Student: The target is a Nif11 domain/cupin domain protein: MDKLYNIFKNIRFSSEDEIEEKIYEDDGIKVIRTMSLDQVTGFYDQDELEIVFLLKGKAQIEYEDGRRLDLGEGDSLVIRPHEIHRVSWQEEAVWLCIFRK

The starting nanobody, numbered sequentially along its chain, is: QVQLVESGGGLVQAGGSLRLSCAVSGRTSDIKGAGWFRQAPGKEREFVATIGWLPPYKLYADSVKGRFTISRDTAKNMVFLQMNSLKIEDTALYYCAVSLRGAGDRVTTEEFYNYWGQGTQVTVSS

Structure prediction before any mutation:
């Protein structure tokens, strides 16, 4: 795999499912690009700490307690292990997602 | 092609525990997630739990939350369902399934999953 990656090249969306690409992974960290046309999720529970950056588009993260965060381009946040959350809506979103194992 | 073999089913008394295993073999590099579904006699097959790894996620049916835990052993290509506090209504044929699809709102639907096992029977007695 080439060492140079451009997170804004070859952006594409599917009406069926989100598109996830693995940028990097080792024993401690996983880095992915997620491209989402408009998909929402159920309330996910995950073992990993996640740092997300919304690089294009718009989205909203909803937590189990009802708290909602609207994200625009350049926004980032930390989702802690077992912090139950969902994407409640999004519009042509390009995410950089970093998971610490 | 991908093959799935479930194991760990059996007869257990209510309140007991079982651990189901799903061995995944074949061309596994494109698999992004796995799930468990179940079918009780005379009922439609229903969602139980799902786990993803690209991206990571877990999701459970309301009827099993707090009692069942889905997990994965990446090195061994194994998916597990730990079932605690079993109830008579948990009696069913349990299916493992895997998906090549990206995450979204369809992770609880059968059509999200591309490959299926033949199932393992769980029978909960009083």
């Amino acid at each position: 795999m080439d060492k140079l990656y451009n997170i804004f090249k070859n952006i594409r969306f599917s009406s069926e499912d989100e598109i996830e690409e693995k940028i990097y992974e080792d024993d401690g960290i996983k880095v992915i690009r997620t491209m989402s046309l408009d998909q929402v999720t159920g309330f996910y529970d995950q073992d990993e700490l996640e740092i997300v950056f919304l690089l294009k588009g718009k989205a909203q993260i909803e937590y189990e307690d009802g708290r909602r965060l609207d994200l625009g381009e350049g926004d980032s946040l930390v989702i802690r292990p077992h912090e139950i959350h969902r994407v409640s809506w999004q519009e042509e979103a390009v995410w950089l997602c970093i998971f610490r194992k | 092609q991908v093959q799935l073999v479930e194991s760990g089913g059996g007869l257990v008394q209510a309140g007991g525990s079982l651990r189901l295993s799903c061995a995944v073999s074949g061309r596994t590099s494109d698999i992004k997630g796995a799930g468990w579904f179940r079918q009780a006699p005379g009922k439609e097959r229903e969602f139980v739990a799902t786990i993803g790894w690209l991206p990571p996620y877990k999701l459970y049916a309301d009827s099993v939350k707090g009692r069942f835990t889905i997990s994965r052993d990446t090195a061994k290509n194994m998916v597990f369902l730990q079932m605690n506090s079993l109830k008579i209504e948990d009696t069913a044929l349990y299916y493992c399934a895997v998906s090549l699809r990206g995450a979204g709102d369809r992770v609880t639907t059968e059509e999200f999953y591309n490959y299926w096992g033949q199932g393992t029977q769980v029978t909960v007695s009083s």

Tutor: The structures and effects we discuss all come from prediction, and real binding may differ.

Student: What does the replacement Y57L in CDR2 do?

Tutor: It is predicted to weaken binding. Binder Tyr57 rests against target Tyr44, and with leucine the nanobody has no reliable placement. In this setting, the aromatic ring may provide support that a smaller side chain cannot.

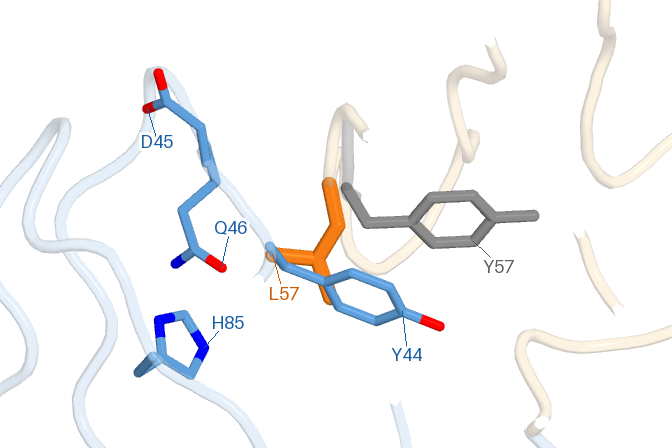
Y57L overlaid on the parent's pose near target Tyr44 and Gln46, with the old side chain gray, the new one orange and target residues blue. Dashes in these pictures mark polar contacts in a single prediction; a bond that most other predictions lack is treated as absent in the text.

Student: And G102K, in CDR3?

Tutor: The modelled interaction gets much weaker. Binder Gly102 only grazes target Asp17, Glu18 and Glu20. Lysine would complement their charge, yet the pose becomes uncertain, so the loop may need glycine's small size or flexibility.

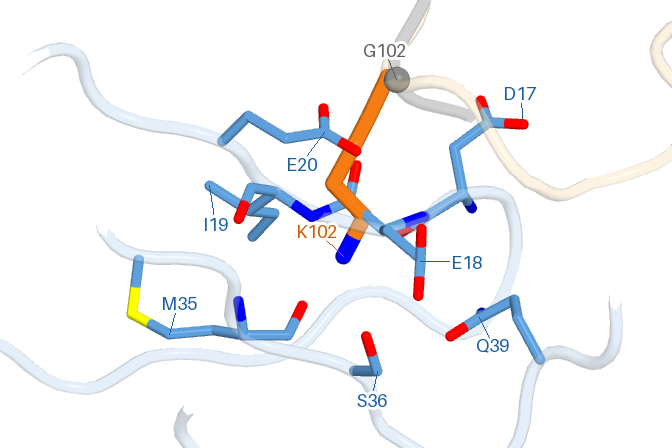
G102K overlaid on the parent's pose near target Asp17, Glu18 and Glu20.

Student: What about K58L in CDR2 with A103Y in CDR3?

Tutor: The pair is expected to hurt badly. Binder Lys58 forms a salt bridge with target Asp47, and binder Ala103 hydrogen-bonds through its backbone to target Glu20. The variant loses a charge, adds bulk and has no dependable pose, but this result cannot separate the two replacements.

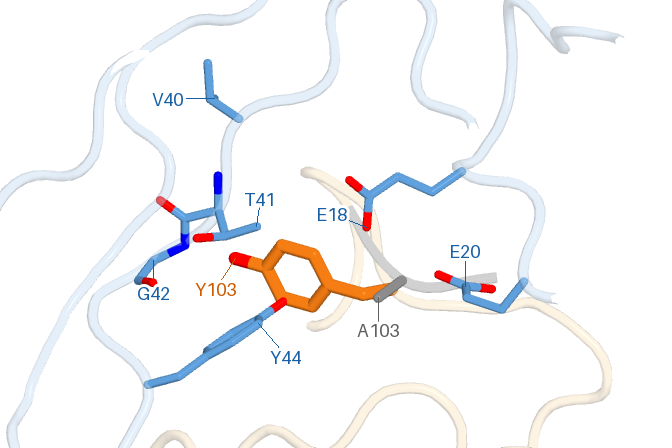
A103Y overlaid on the parent's pose near target Glu18, Glu20 and Tyr44.

Student: How do L54R and L59N fare together in CDR2?

Tutor: They are predicted to diminish binding, leaving the placement unclear. Binder Leu54 lies against target Glu20 and Ile32, while binder Leu59 just brushes target Phe43. Polar side chains may suit these spots poorly, though either replacement could be responsible.

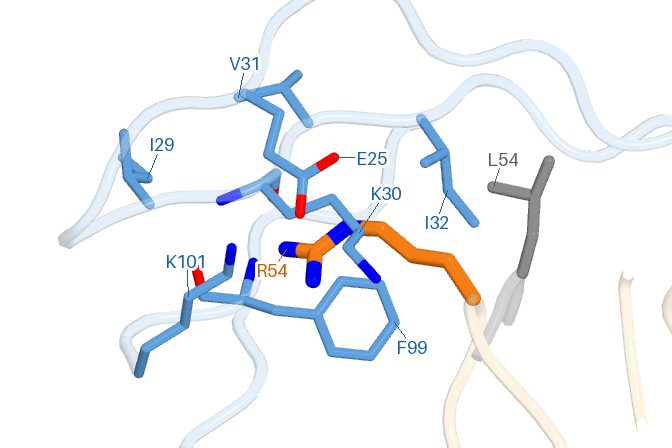
L54R overlaid on the parent's pose near target Lys30, Ile32 and Phe99.

Student: What happens with D105L in CDR3?

Tutor: The modelled interaction gets weaker. Binder Asp105 touches target Val40, and their backbones share a hydrogen bond. Leucine could in principle keep both contacts, so they don't explain why the pose becomes doubtful.

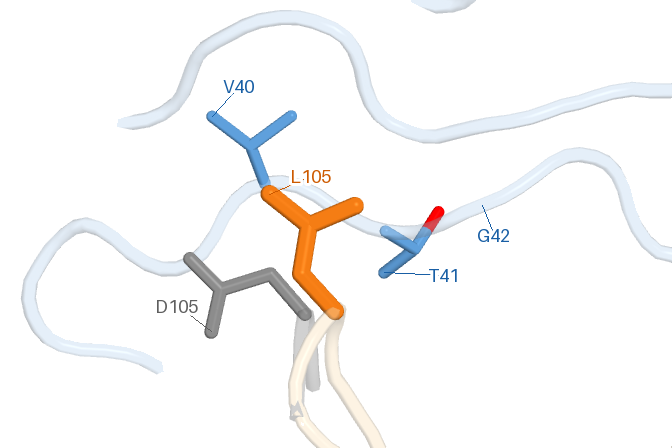
D105L beside target Val40, Thr41 and Gly42.

Student: And F112T, further along CDR3?

Tutor: It is predicted to weaken binding greatly, with no trustworthy pose. Binder Phe112 hardly reaches target Asp17, so direct contact explains little. Its ring may instead support the shape of CDR3.

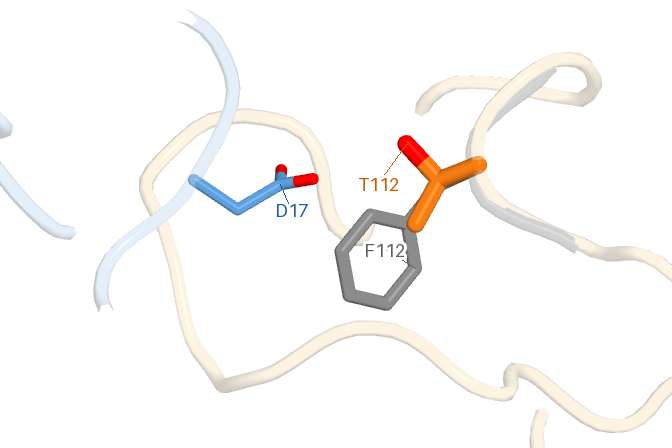
F112T overlaid on the parent's pose near target Asp17.

Student: What does R101W do in that loop?

Tutor: It is expected to hurt a great deal. Binder Arg101 lies against target Asp17 and forms a salt bridge with it. Tryptophan offers no positive charge to that acidic loop, which may be why the variant finds no settled position.

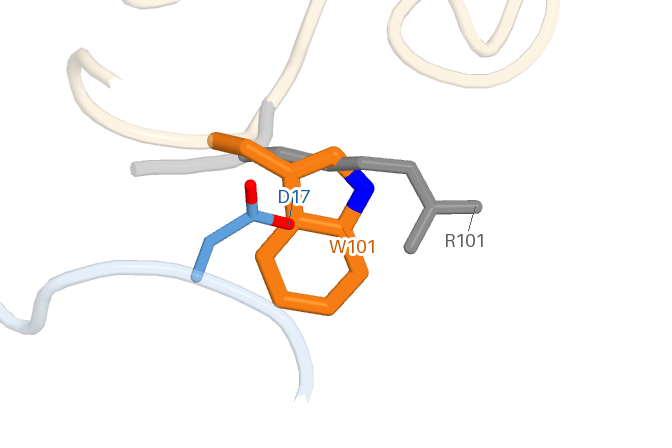
R101W beside target Asp17.

Student: How about G104V, also in CDR3?

Tutor: The modelled interaction gets far weaker. The backbone of binder Gly104 hydrogen-bonds to target Tyr44, and with valine the docking is uncertain. A branched side chain could crowd this close approach or restrict the loop's turn.

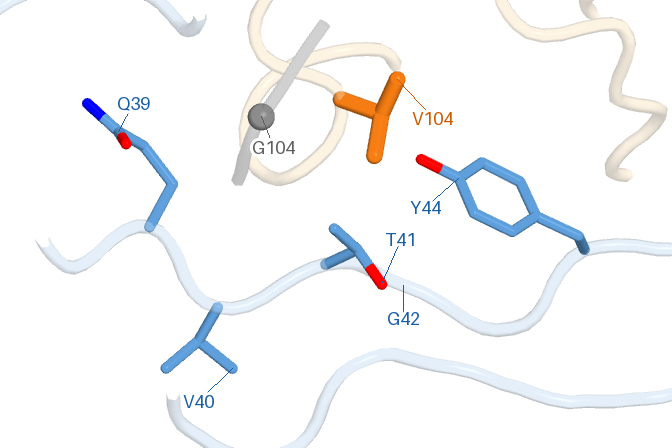
G104V near target Val40, Gly42 and Tyr44.

Student: What if R101N is combined with G102P?

Tutor: That is predicted to diminish binding sharply, and no clear pose emerges. Asparagine cannot keep binder Arg101's salt bridge to target Asp17, and proline stiffens the backbone where binder Gly102 skims the acidic residues. Either could account for the loss.

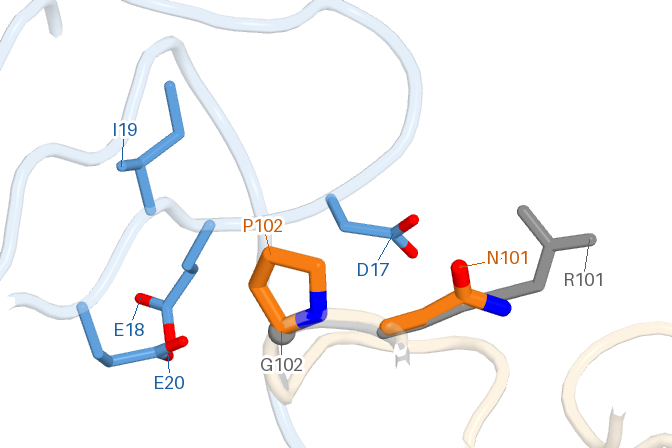
R101N and G102P overlaid on the parent's pose near target Asp17, Glu18 and Glu20.

Student: And P56F in CDR2 with F112S in CDR3?

Tutor: These are expected to hurt severely, leaving the pose unresolved. Binder Pro56 sits against target Glu48 and Phe99, where phenylalanine may be too bulky. Serine also removes the ring at binder position 112, as threonine does, so the loss cannot be assigned to position 56.

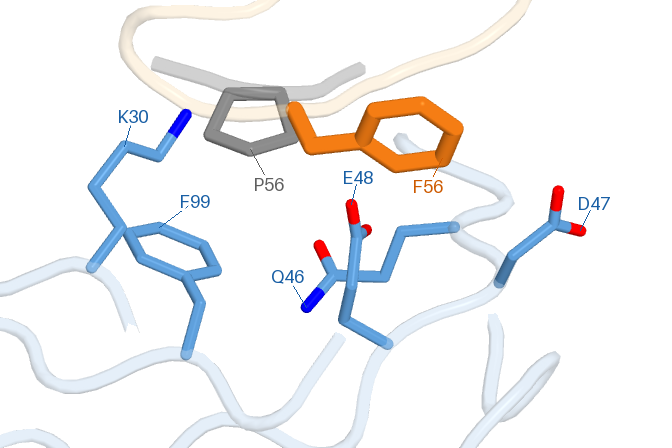
P56F near target Asp47, Glu48 and Phe99.

Student: What comes of L54Y with Y57V?

Tutor: The modelled interaction weakens greatly, and the placement is unreliable. The binder gains bulk where Leu54 meets target Glu20 and Ile32, and loses reach where Tyr57 meets target Tyr44. Either could spoil the fit of CDR2.

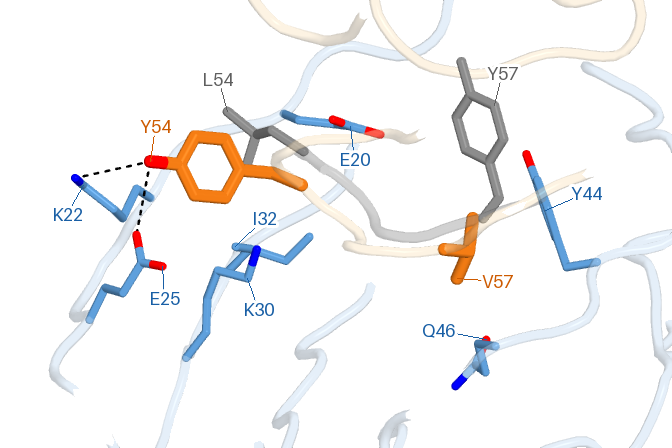
L54Y and Y57V near target Glu20, Ile32 and Tyr44.

Student: What about R106M in CDR3?

Tutor: It is predicted to weaken binding substantially. Binder Arg106 forms salt bridges with target Glu16 and Asp17 and hydrogen-bonds to the Glu16 backbone. Methionine is long but neutral, and its variant has no firm pose, suggesting that positive charge near this loop is useful.

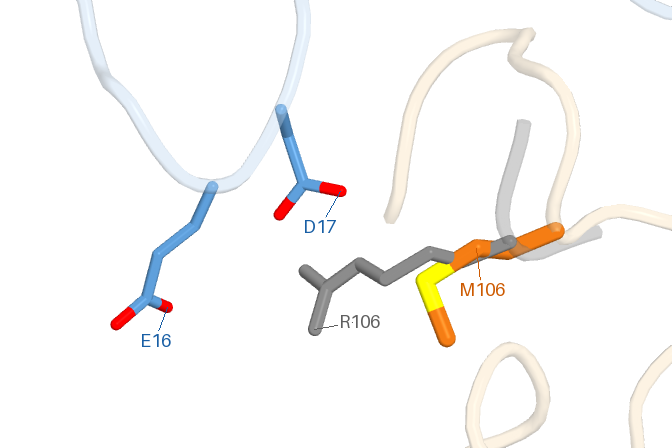
R106M beside target Glu16 and Asp17.

Student: And P56M together with A103Y?

Tutor: The modelled interaction gets much weaker, with no convincing placement. Both enlarge compact binder residues: Pro56 against target Glu48 and Phe99, and Ala103 beside target Glu20. Crowding is plausible, but neither replacement is isolated.

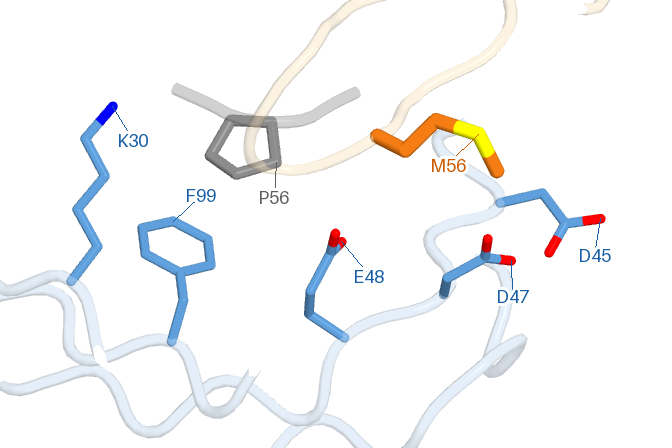
P56M near target Asp47, Glu48 and Phe99.

Student: What does K58L do alone?

Tutor: It is expected to hurt badly even by itself. Binder Lys58 pairs its backbone with target Asp45 and its charge with target Asp47. Leucine could keep only the backbone bond, so the uncertain pose suggests that the salt bridge matters. The starting design remains the parent sequence.

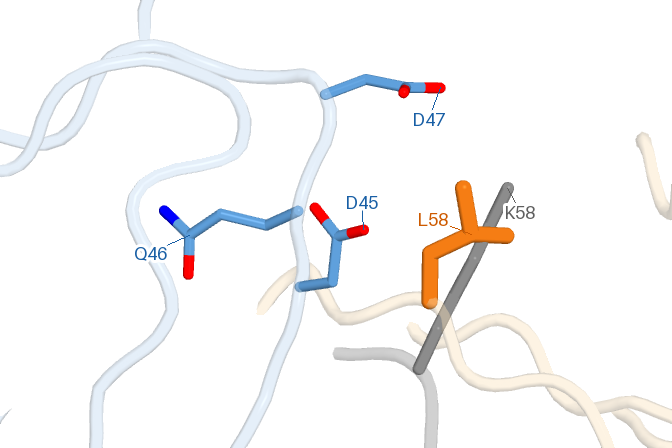
K58L beside target Asp45, Gln46 and Asp47.

Student: How does P55K in CDR2 fare?

Tutor: It is predicted to boost binding, and it enters the parent sequence. Binder Pro55 rests only on target Glu20. Lysine keeps that contact, adds a salt bridge to it, lies along target Ile32 and Phe99, and hydrogen-bonds to target Thr34. Its long hydrocarbon stem and charged tip seem to suit these strands, where nonpolar and acidic residues sit together.

Nearby, the backbone hydrogen bond to target Lys30 passes from binder Trp53 to Leu54, and binder Arg72 comes close to that like-charged lysine. Binder Leu54 loses contact with target Ile32, and binder Ala103 loses its bond to target Glu20.

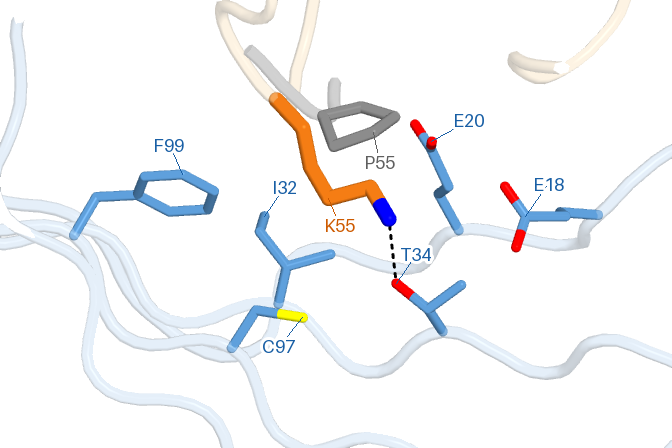
P55K among target Glu20, Ile32, Thr34 and Phe99.

Student: What does Y57L do with Lys55 in place?

Tutor: Here it is predicted to strengthen binding, and it is carried forward. In this parent, binder Tyr57 contacts target Tyr44, Gln46, Glu50 and Phe99, with a hydrogen bond to Glu50. Leucine gives up Glu50 but keeps the other three. Binder Leu59 gains contact with target Gly42, while binder Gly104 loses its bond to target Tyr44.

The same replacement is expected to hurt in the starting design. Perhaps Lys55 seats the loop so that a smaller nonpolar residue fits better.

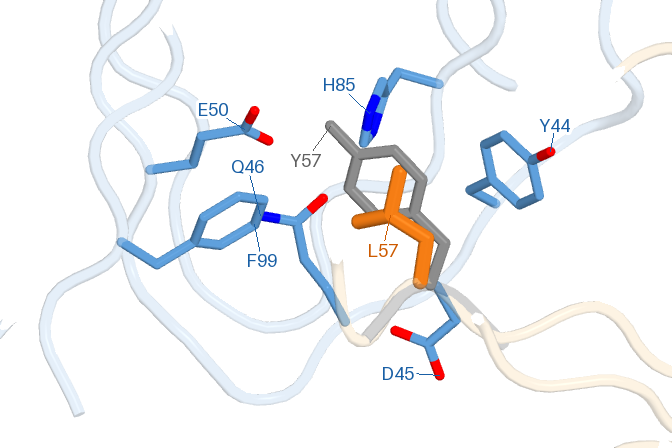
Y57L near target Tyr44, Gln46, Glu50 and Phe99.

Student: And D105T?

Tutor: The modelled interaction stays about the same, so the parent sequence keeps Asp105. Binder Thr105 preserves the backbone hydrogen bond to target Val40 and adds packing against target Val40 and Thr41, without evident benefit. The negative charge seems dispensable here.

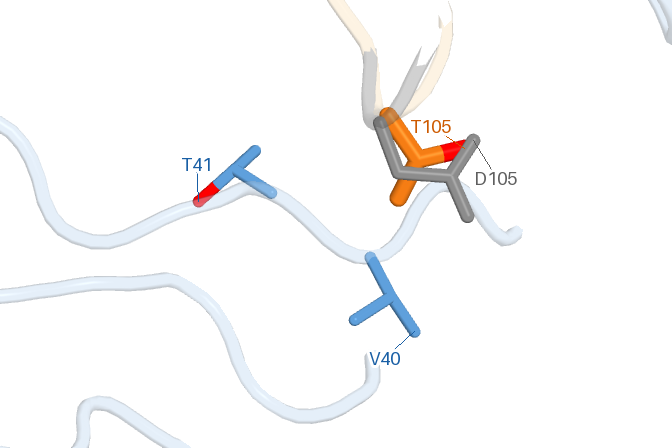
D105T beside target Val40 and Thr41.

Student: What about R106K with F112Y?

Tutor: Together they are expected to help, and both join the parent sequence. Binder Arg106 has salt bridges to target Glu16 and Asp17, whereas Lys106 makes no lasting target contact. Binder Tyr112, like phenylalanine, only grazes target Asp17. Elsewhere, binder Arg101 regains its salt bridge to target Asp17, and binder Leu54 gains contacts with target Glu21 and Ile32.

The gain may therefore be indirect, and neither replacement can take the credit alone. Unlike the earlier replacements at these positions, these preserve the charge and the ring.

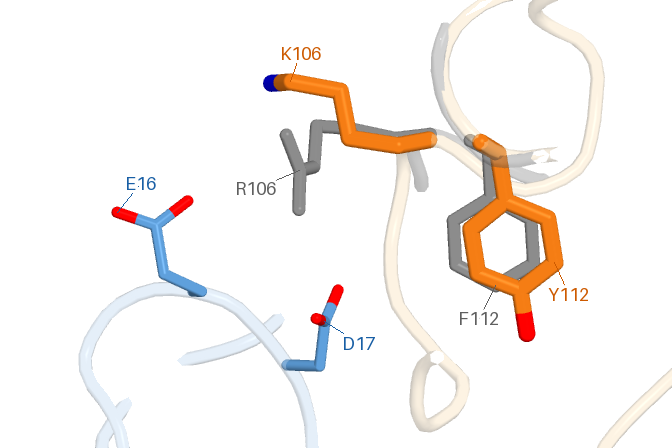
R106K and F112Y near target Glu16 and Asp17.

Student: What happens with L57R?

Tutor: The modelled interaction gets far weaker, so leucine stays. Binder Arg57 keeps the contacts with target Tyr44 and Gln46 and forms a salt bridge with target Glu50, but loses target Phe99. Binder Leu54 also loses its packing against target Glu21, Lys22 and Ile32. The new charge pair apparently cannot repay the disturbed packing.

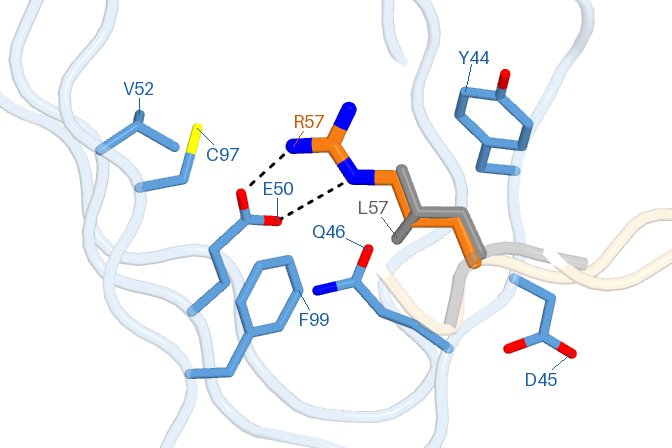
L57R near target Tyr44, Gln46, Glu50 and Phe99.

Student: Which design comes out best overall?

Tutor: The one carrying P55K, Y57L, R106K and F112Y. It is predicted to bind far more strongly than the starting design, with a confidently modelled interface.

Its sequence is: QVQLVESGGGLVQAGGSLRLSCAVSGRTSDIKGAGWFRQAPGKEREFVATIGWLKPLKLYADSVKGRFTISRDTAKNMVFLQMNSLKIEDTALYYCAVSLRGAGDKVTTEEYYNYWGQGTQVTVSS

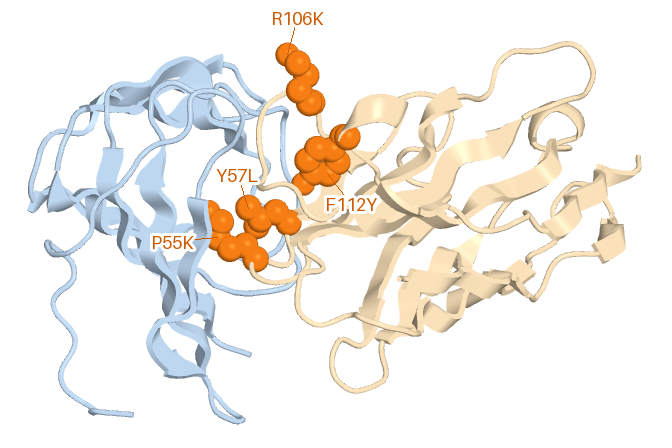
The final complex, with the target pale blue, the binder pale orange and side chains that differ from the start as orange spheres.

Student: So what does this target want from a binder?

Tutor: The predictions favor an interface carried mainly by CDR2, mixing nonpolar packing with well-placed positive charges. Binder Lys55 pairs with target Glu20 and lies along target Ile32, Cys97 and Phe99. Around it, binder Leu54 covers target Glu20 through Lys22 and Ile32, and compact Pro56 meets target Glu48 and Phe99. Once Lys55 is present, binder position 57 favors leucine against target Tyr44, Gln46 and Phe99.

Toward the target's acidic loops, the predictions favor binder Lys58 at target Asp47 and binder Arg101 at target Asp17. Framework Lys65 adds a salt bridge to target Glu64, though no variant tests it. CDR3 appears to prefer glycine at 102 and 104, a positive residue at 106 and an aromatic ring at 112, while 105 accepts aspartate or threonine.

They argue against neutralizing binder positions 58, 101 or 106, enlarging those glycines, or placing leucine at 105. They also discourage adding positive charge merely because an acidic residue is near, since both Lys102 and Arg57 in the binder are predicted to weaken binding greatly.